# Binder substitutions against an archease domain-containing protein

The target is an archease domain-containing protein from the Parcubacteria group.

Target sequence: MKDGYDITEGVRGFRLRVWGRDERELFSRALLGLAAVMRPDVAPSSGKAVRVRVHIRGDNWAETLLNFLRHAAFECEMQGAVFSAMDIIELGPNEIECELVGKTVERFEEEIDHIHCLSEGIRKTPERLEVELRAAVL

Starting minibinder: RRRERRRELLRDYAEARDRPGLRIEAGTREAFDADGRPLASARFVPVVVVRIPRDGEPIADPAGDVVVVEVVGASFEDALREALDEARAILAAR

All structures and outcomes here are computed predictions, and none has been measured experimentally.

1. The D85E mutant's predicted grip on the target is looser than the starting design's. Neither side chain, on the binder's second helix, makes a steady target contact. Elsewhere, binder R7 gains a salt bridge to target E111 and binder E77 leaves target F74, which does not clearly explain the loss.

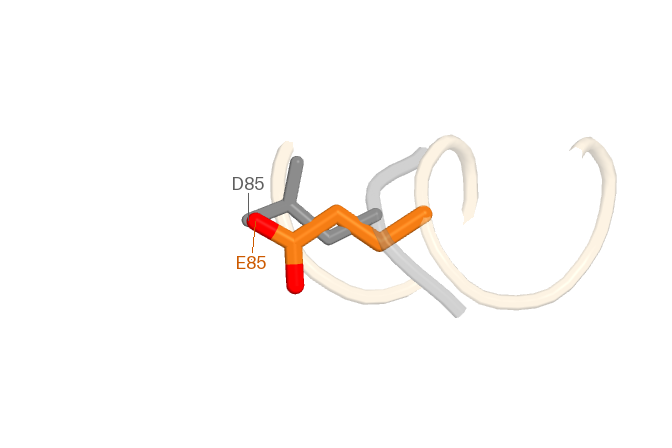
D85E, with no target residue close enough to draw; close-ups show old side chains in gray, new ones in orange and target residues in blue. Throughout, dashed lines are the polar contacts of just the one model drawn; a bond that most other predictions lack is treated as absent in the text.

2. Once L22V+E77N is introduced, the modelled interaction strengthens, and this mutant becomes the reference. Loop position 22 has no steady target contact either way. On the second helix, binder E77 lay against target F74, whereas N77 only grazes F74 and M78. Removing a charge beside these hydrophobic residues may help, but neither substitution is tested alone.

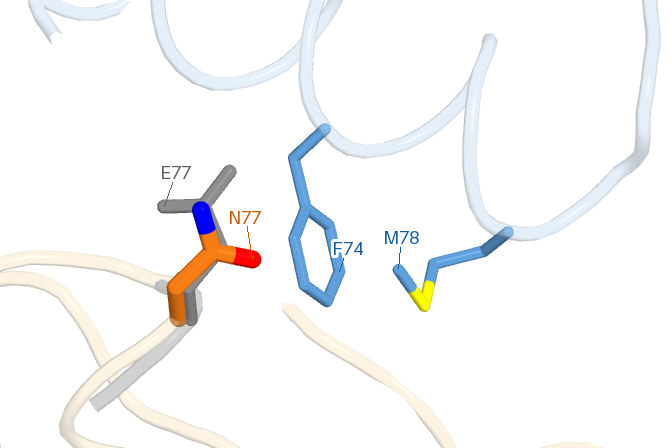
E77N with target F74 and M78.

3. For F44L, the predicted change in binding is a large decrease. On the binder's second strand, leucine still meets target R57 and G58, but binder T28 loses target I56. A flat ring probably covers this stretch better than a smaller, branched side chain.

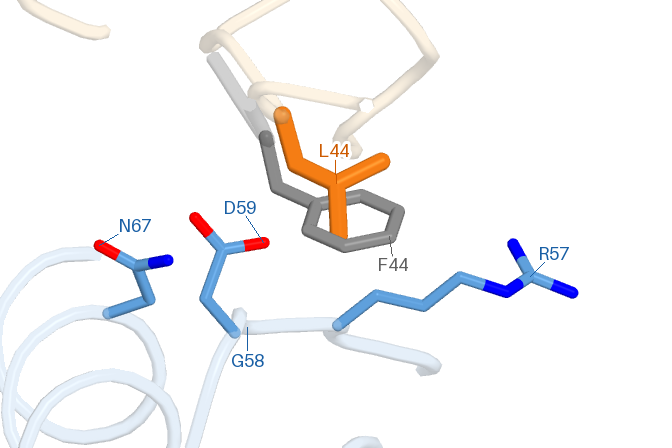
F44L with target R57, G58, D59 and N67.

4. The F44Y mutant's predicted grip is about the same as the reference's. Tyrosine keeps the contacts with target R57 and G58 and also reaches D59. The ring seems to be what counts, with its hydroxyl merely tolerated, and F44 stays.

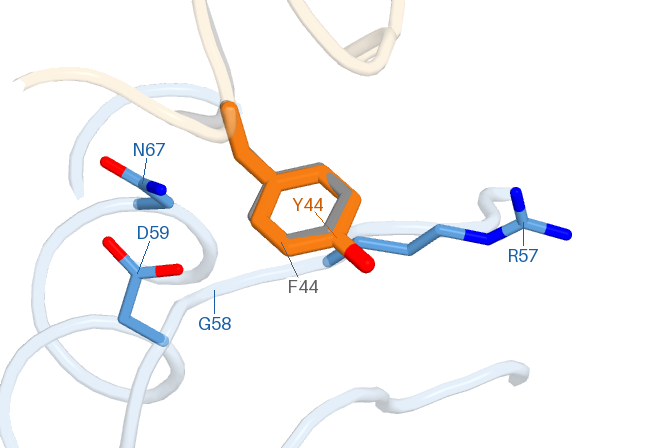
F44Y with target R57, G58, D59 and N67.

5. With F44W in place, the modelled interaction is essentially unaltered. Tryptophan rests on target R57 and G58 just as phenylalanine does. The site apparently has room for a larger aromatic without rewarding it, so the reference stands.

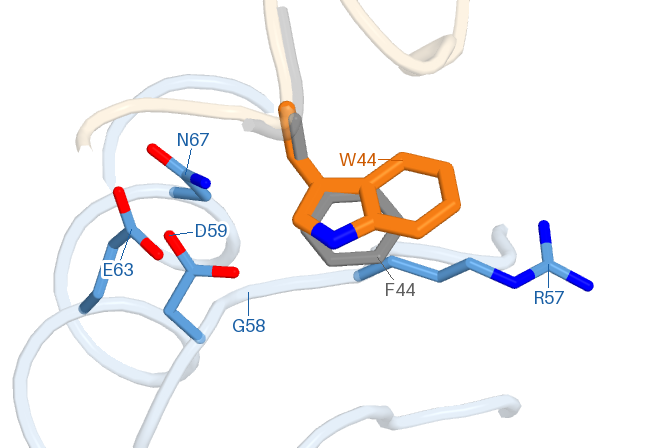
F44W with target R57, G58, D59, E63 and N67.

6. Y13I brings a large decrease in predicted binding. Isoleucine, on the first helix, still touches target M78, and binder R17 gains a hydrogen bond to that residue's backbone. However, binder L10 and L80 both lose M78, suggesting that tyrosine helps hold a cluster of side chains around the methionine.

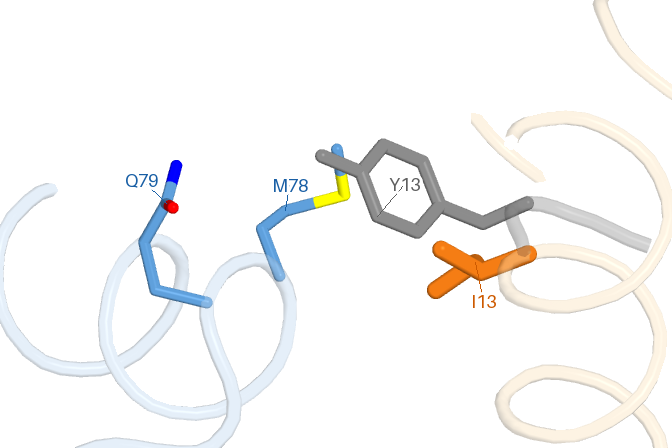
Y13I with target M78 and Q79.

7. The F76D mutant's predicted grip is much looser. From the second helix, phenylalanine lay against target R70, H71 and F74. Aspartate hydrogen-bonds to H71 and still touches F74, but gives up R70. That bond is probably poor compensation for replacing a broad nonpolar face with a small charged group.

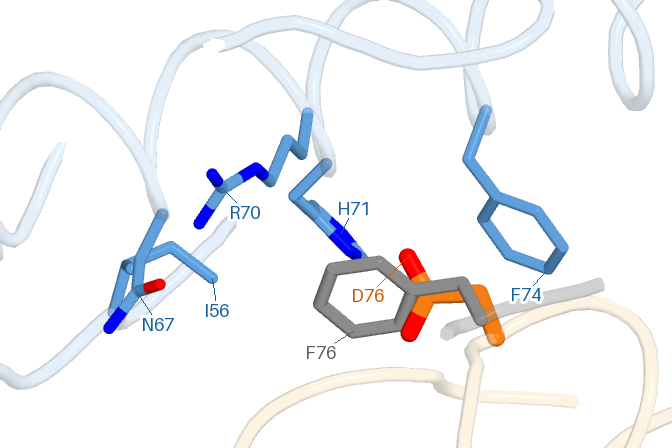
F76D with target I56, N67, R70, H71 and F74.

8. Once Y13E is introduced, the modelled interaction weakens, though less than with isoleucine. Glutamate keeps the contact with target M78, and the surrounding contacts survive. Its methylenes may partly stand in for the ring, while a carboxylate is a poorer neighbor for methionine.

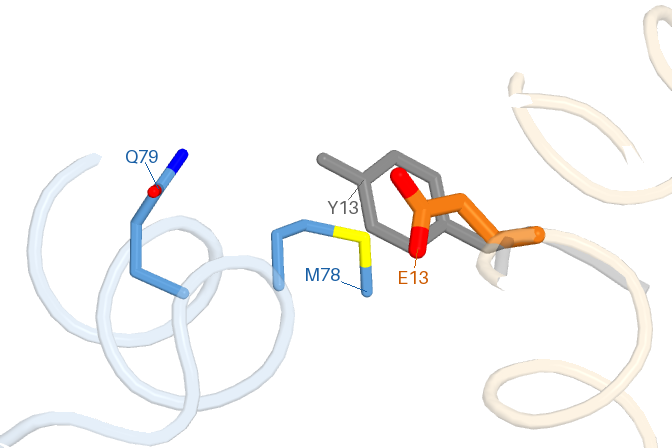
Y13E with target M78 and Q79.

9. For R2K+R6Y, predicted binding falls steeply. Both sit early in the first helix. K2 preserves the salt bridge to target D113 and the contact with L138. Y6 touches target E77, E111 and L138, but trades arginine's salt bridge to E77 for a hydrogen bond and loses the bond to the I112 backbone. Position 6 is the likelier cause, though the pair is not separated.

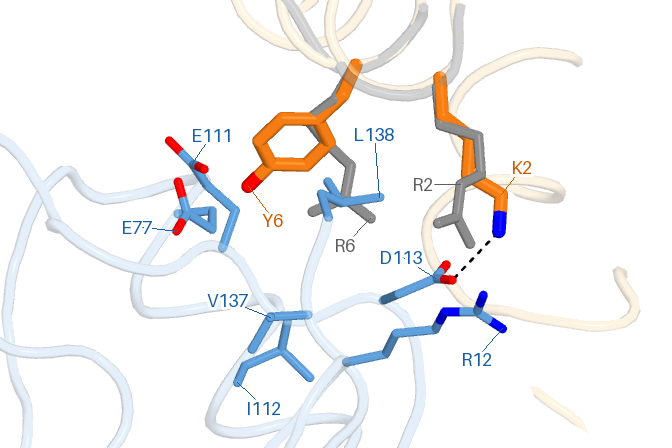
R2K+R6Y with target R12, E77, E111, I112, D113, V137 and L138.

10. The L10M+A26S mutant's predicted grip is far looser, and the binder shifts on the target. On the first helix, M10 adds target F74 to leucine's contacts with E77 and M78. On the first strand, A26 nestled against target H71 and F74, whereas S26 hydrogen-bonds to H71 and pairs backbone to backbone with H55 and R57. Binder Y13 finds new partners, but binder R2 loses its salt bridge to target D113 and binder R3 its bond to the L138 backbone. The new contacts apparently do not repay the displacement, for which either substitution could be responsible.

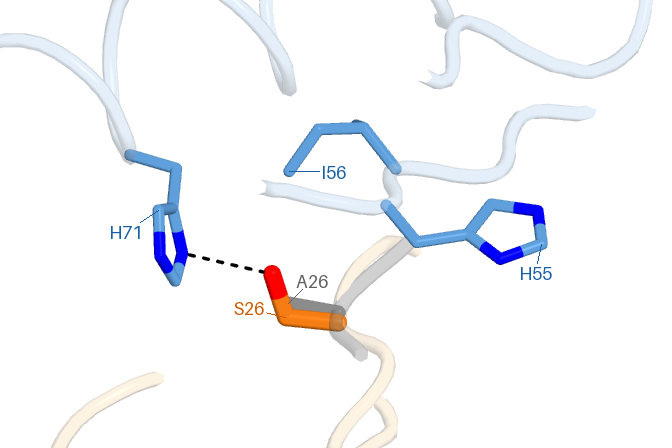
A26S with target H55, I56 and H71, the old binder superimposed on the new pose.

11. Once R2E+F44L is introduced, the modelled interaction weakens sharply. E2 still touches target L138 and removes a like-charge approach to target R12, but forfeits the D113 salt bridge. L44 keeps target R57 and G58, while binder T28 again loses I56. Since F44L alone is already very costly, the effect of reversing the charge remains unknown.

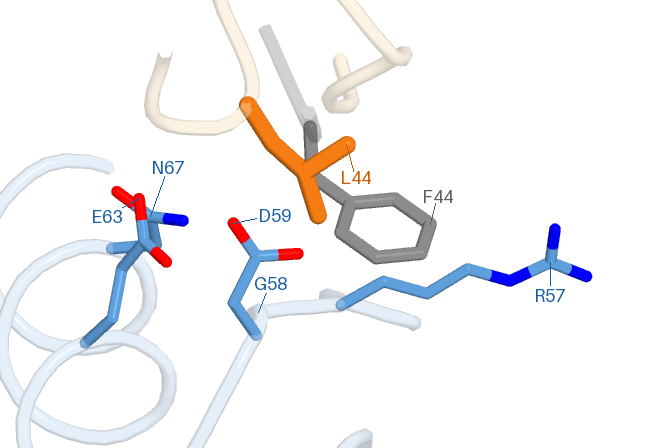
F44L with target R57, G58, D59, E63 and N67.

12. For L10R, the predicted change in binding is an increase, and the substitution joins L22V+E77N in the reference. Arginine retains leucine's contacts with target E77 and M78 and adds salt bridges to target E77 and E111. The backbone of binder A26 also gains a hydrogen bond to target H71. Arginine likely fits because its aliphatic stem serves the methionine while its charged tip reaches the acids.

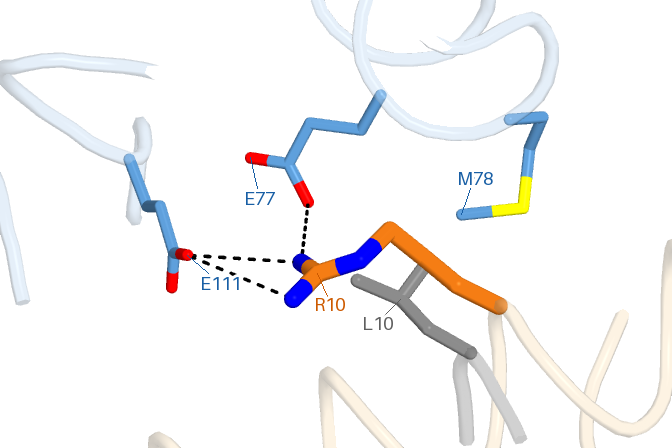
L10R with target E77, M78 and E111.

13. The Y13D+R17H mutant's predicted grip is far looser, and it cannot be placed reliably on the target. In the reference, Y13 lies against target M78 and hydrogen-bonds to Q79, while R17, one helical turn along, only brushes them. The earlier substitutions at 13 make the lost tyrosine the main suspect, though R17H may contribute.

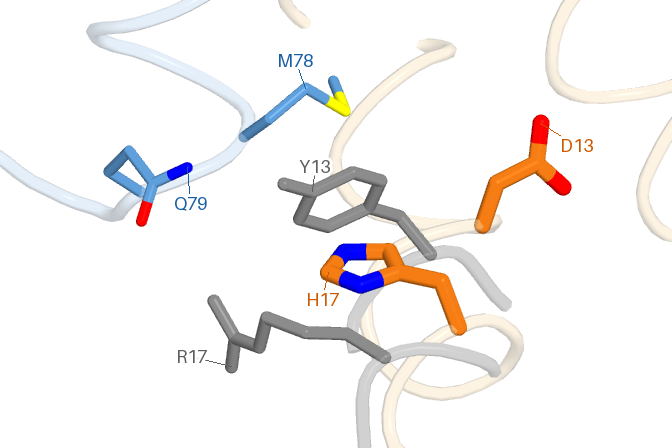
Y13D+R17H with target M78 and Q79, the mutant superimposed on the reference pose.

14. With A26F in place, the modelled interaction weakens. The ring contacts target H71, F74 and E75, but alanine's backbone hydrogen bond to H71 disappears, as does the bond from binder Y13 to target Q79. Despite gains elsewhere, including a salt bridge from binder R6 to target D113, the extra bulk seems to disturb a close fit.

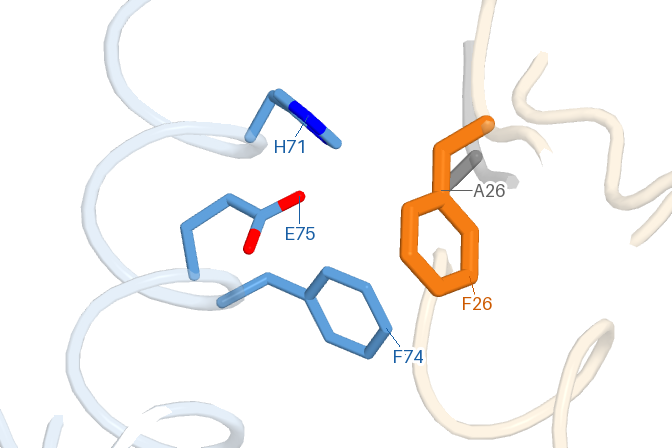
A26F with target H71, F74 and E75.

15. F44D produces a large drop in predicted binding and leaves no trustworthy bound arrangement to inspect. Phenylalanine in the reference covers target R57, G58 and D59. Aspartate removes the ring and could put a negative charge near D59, both plausible penalties.

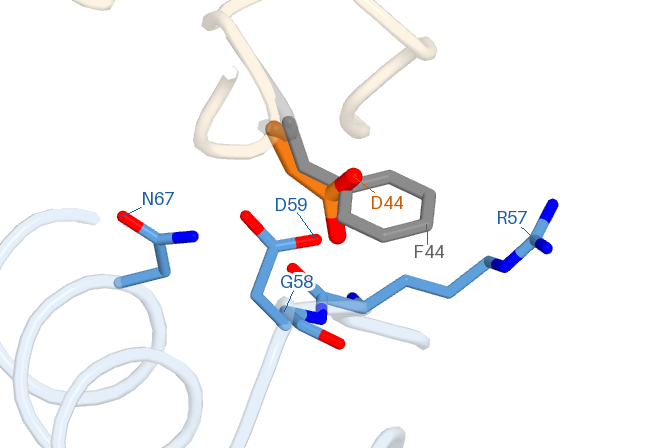
F44D with target R57, G58, D59 and N67, the mutant superimposed on the reference pose.

16. The F76W+L80N mutant's predicted grip is much looser, and the binder moves. W76 keeps target R70, hydrogen-bonds to H71 and reaches N67, but leaves F74. N80, a turn along the second helix, keeps F74 but loses leucine's contact with M78. The first helix gains some contacts, yet binder R2 and R3 release target D113 and L138. Either the larger ring or the polar amide could be unsettling the fit.

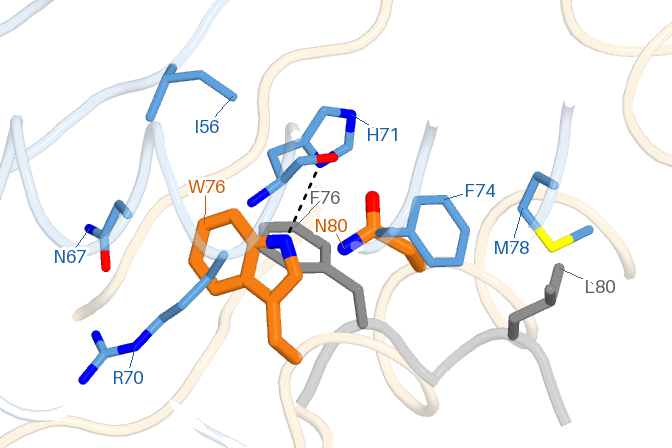
F76W+L80N with target I56, N67, R70, H71, F74 and M78.

The best design is mutant 12, carrying L10R+L22V+E77N. It is predicted to bind better than the starting design, with a confidently modelled interface.

Final sequence: RRRERRRELRRDYAEARDRPGVRIEAGTREAFDADGRPLASARFVPVVVVRIPRDGEPIADPAGDVVVVEVVGASFNDALREALDEARAILAAR

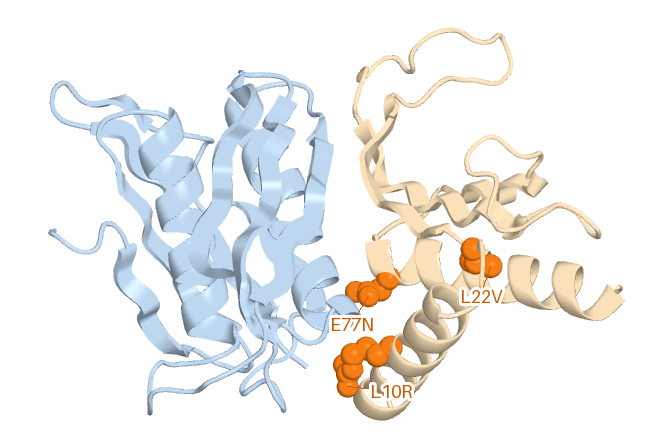
The final complex, with the target pale blue, the binder pale orange and side chains that differ from the start as orange spheres.

The predictions favor nonpolar cover for the target helix bearing H71, F74 and M78, supplied by binder Y13, F76 and L80, with a small alanine at 26. Against target R57 to D59, they favor an aromatic at binder position 44, where F, Y and W perform alike. Along the first helix they favor arginines: R2 for target D113, R3 for L138, R6 for E77 and the I112 backbone, and, best supported, R10 for E77 and E111. Binder V22 and N77 are supported only as a pair. They disfavor acids at binder positions 13, 44 and 76, branched aliphatics at 13 and 44, a bulky ring at 26, and changes that pull the first helix away from target D113 and L138.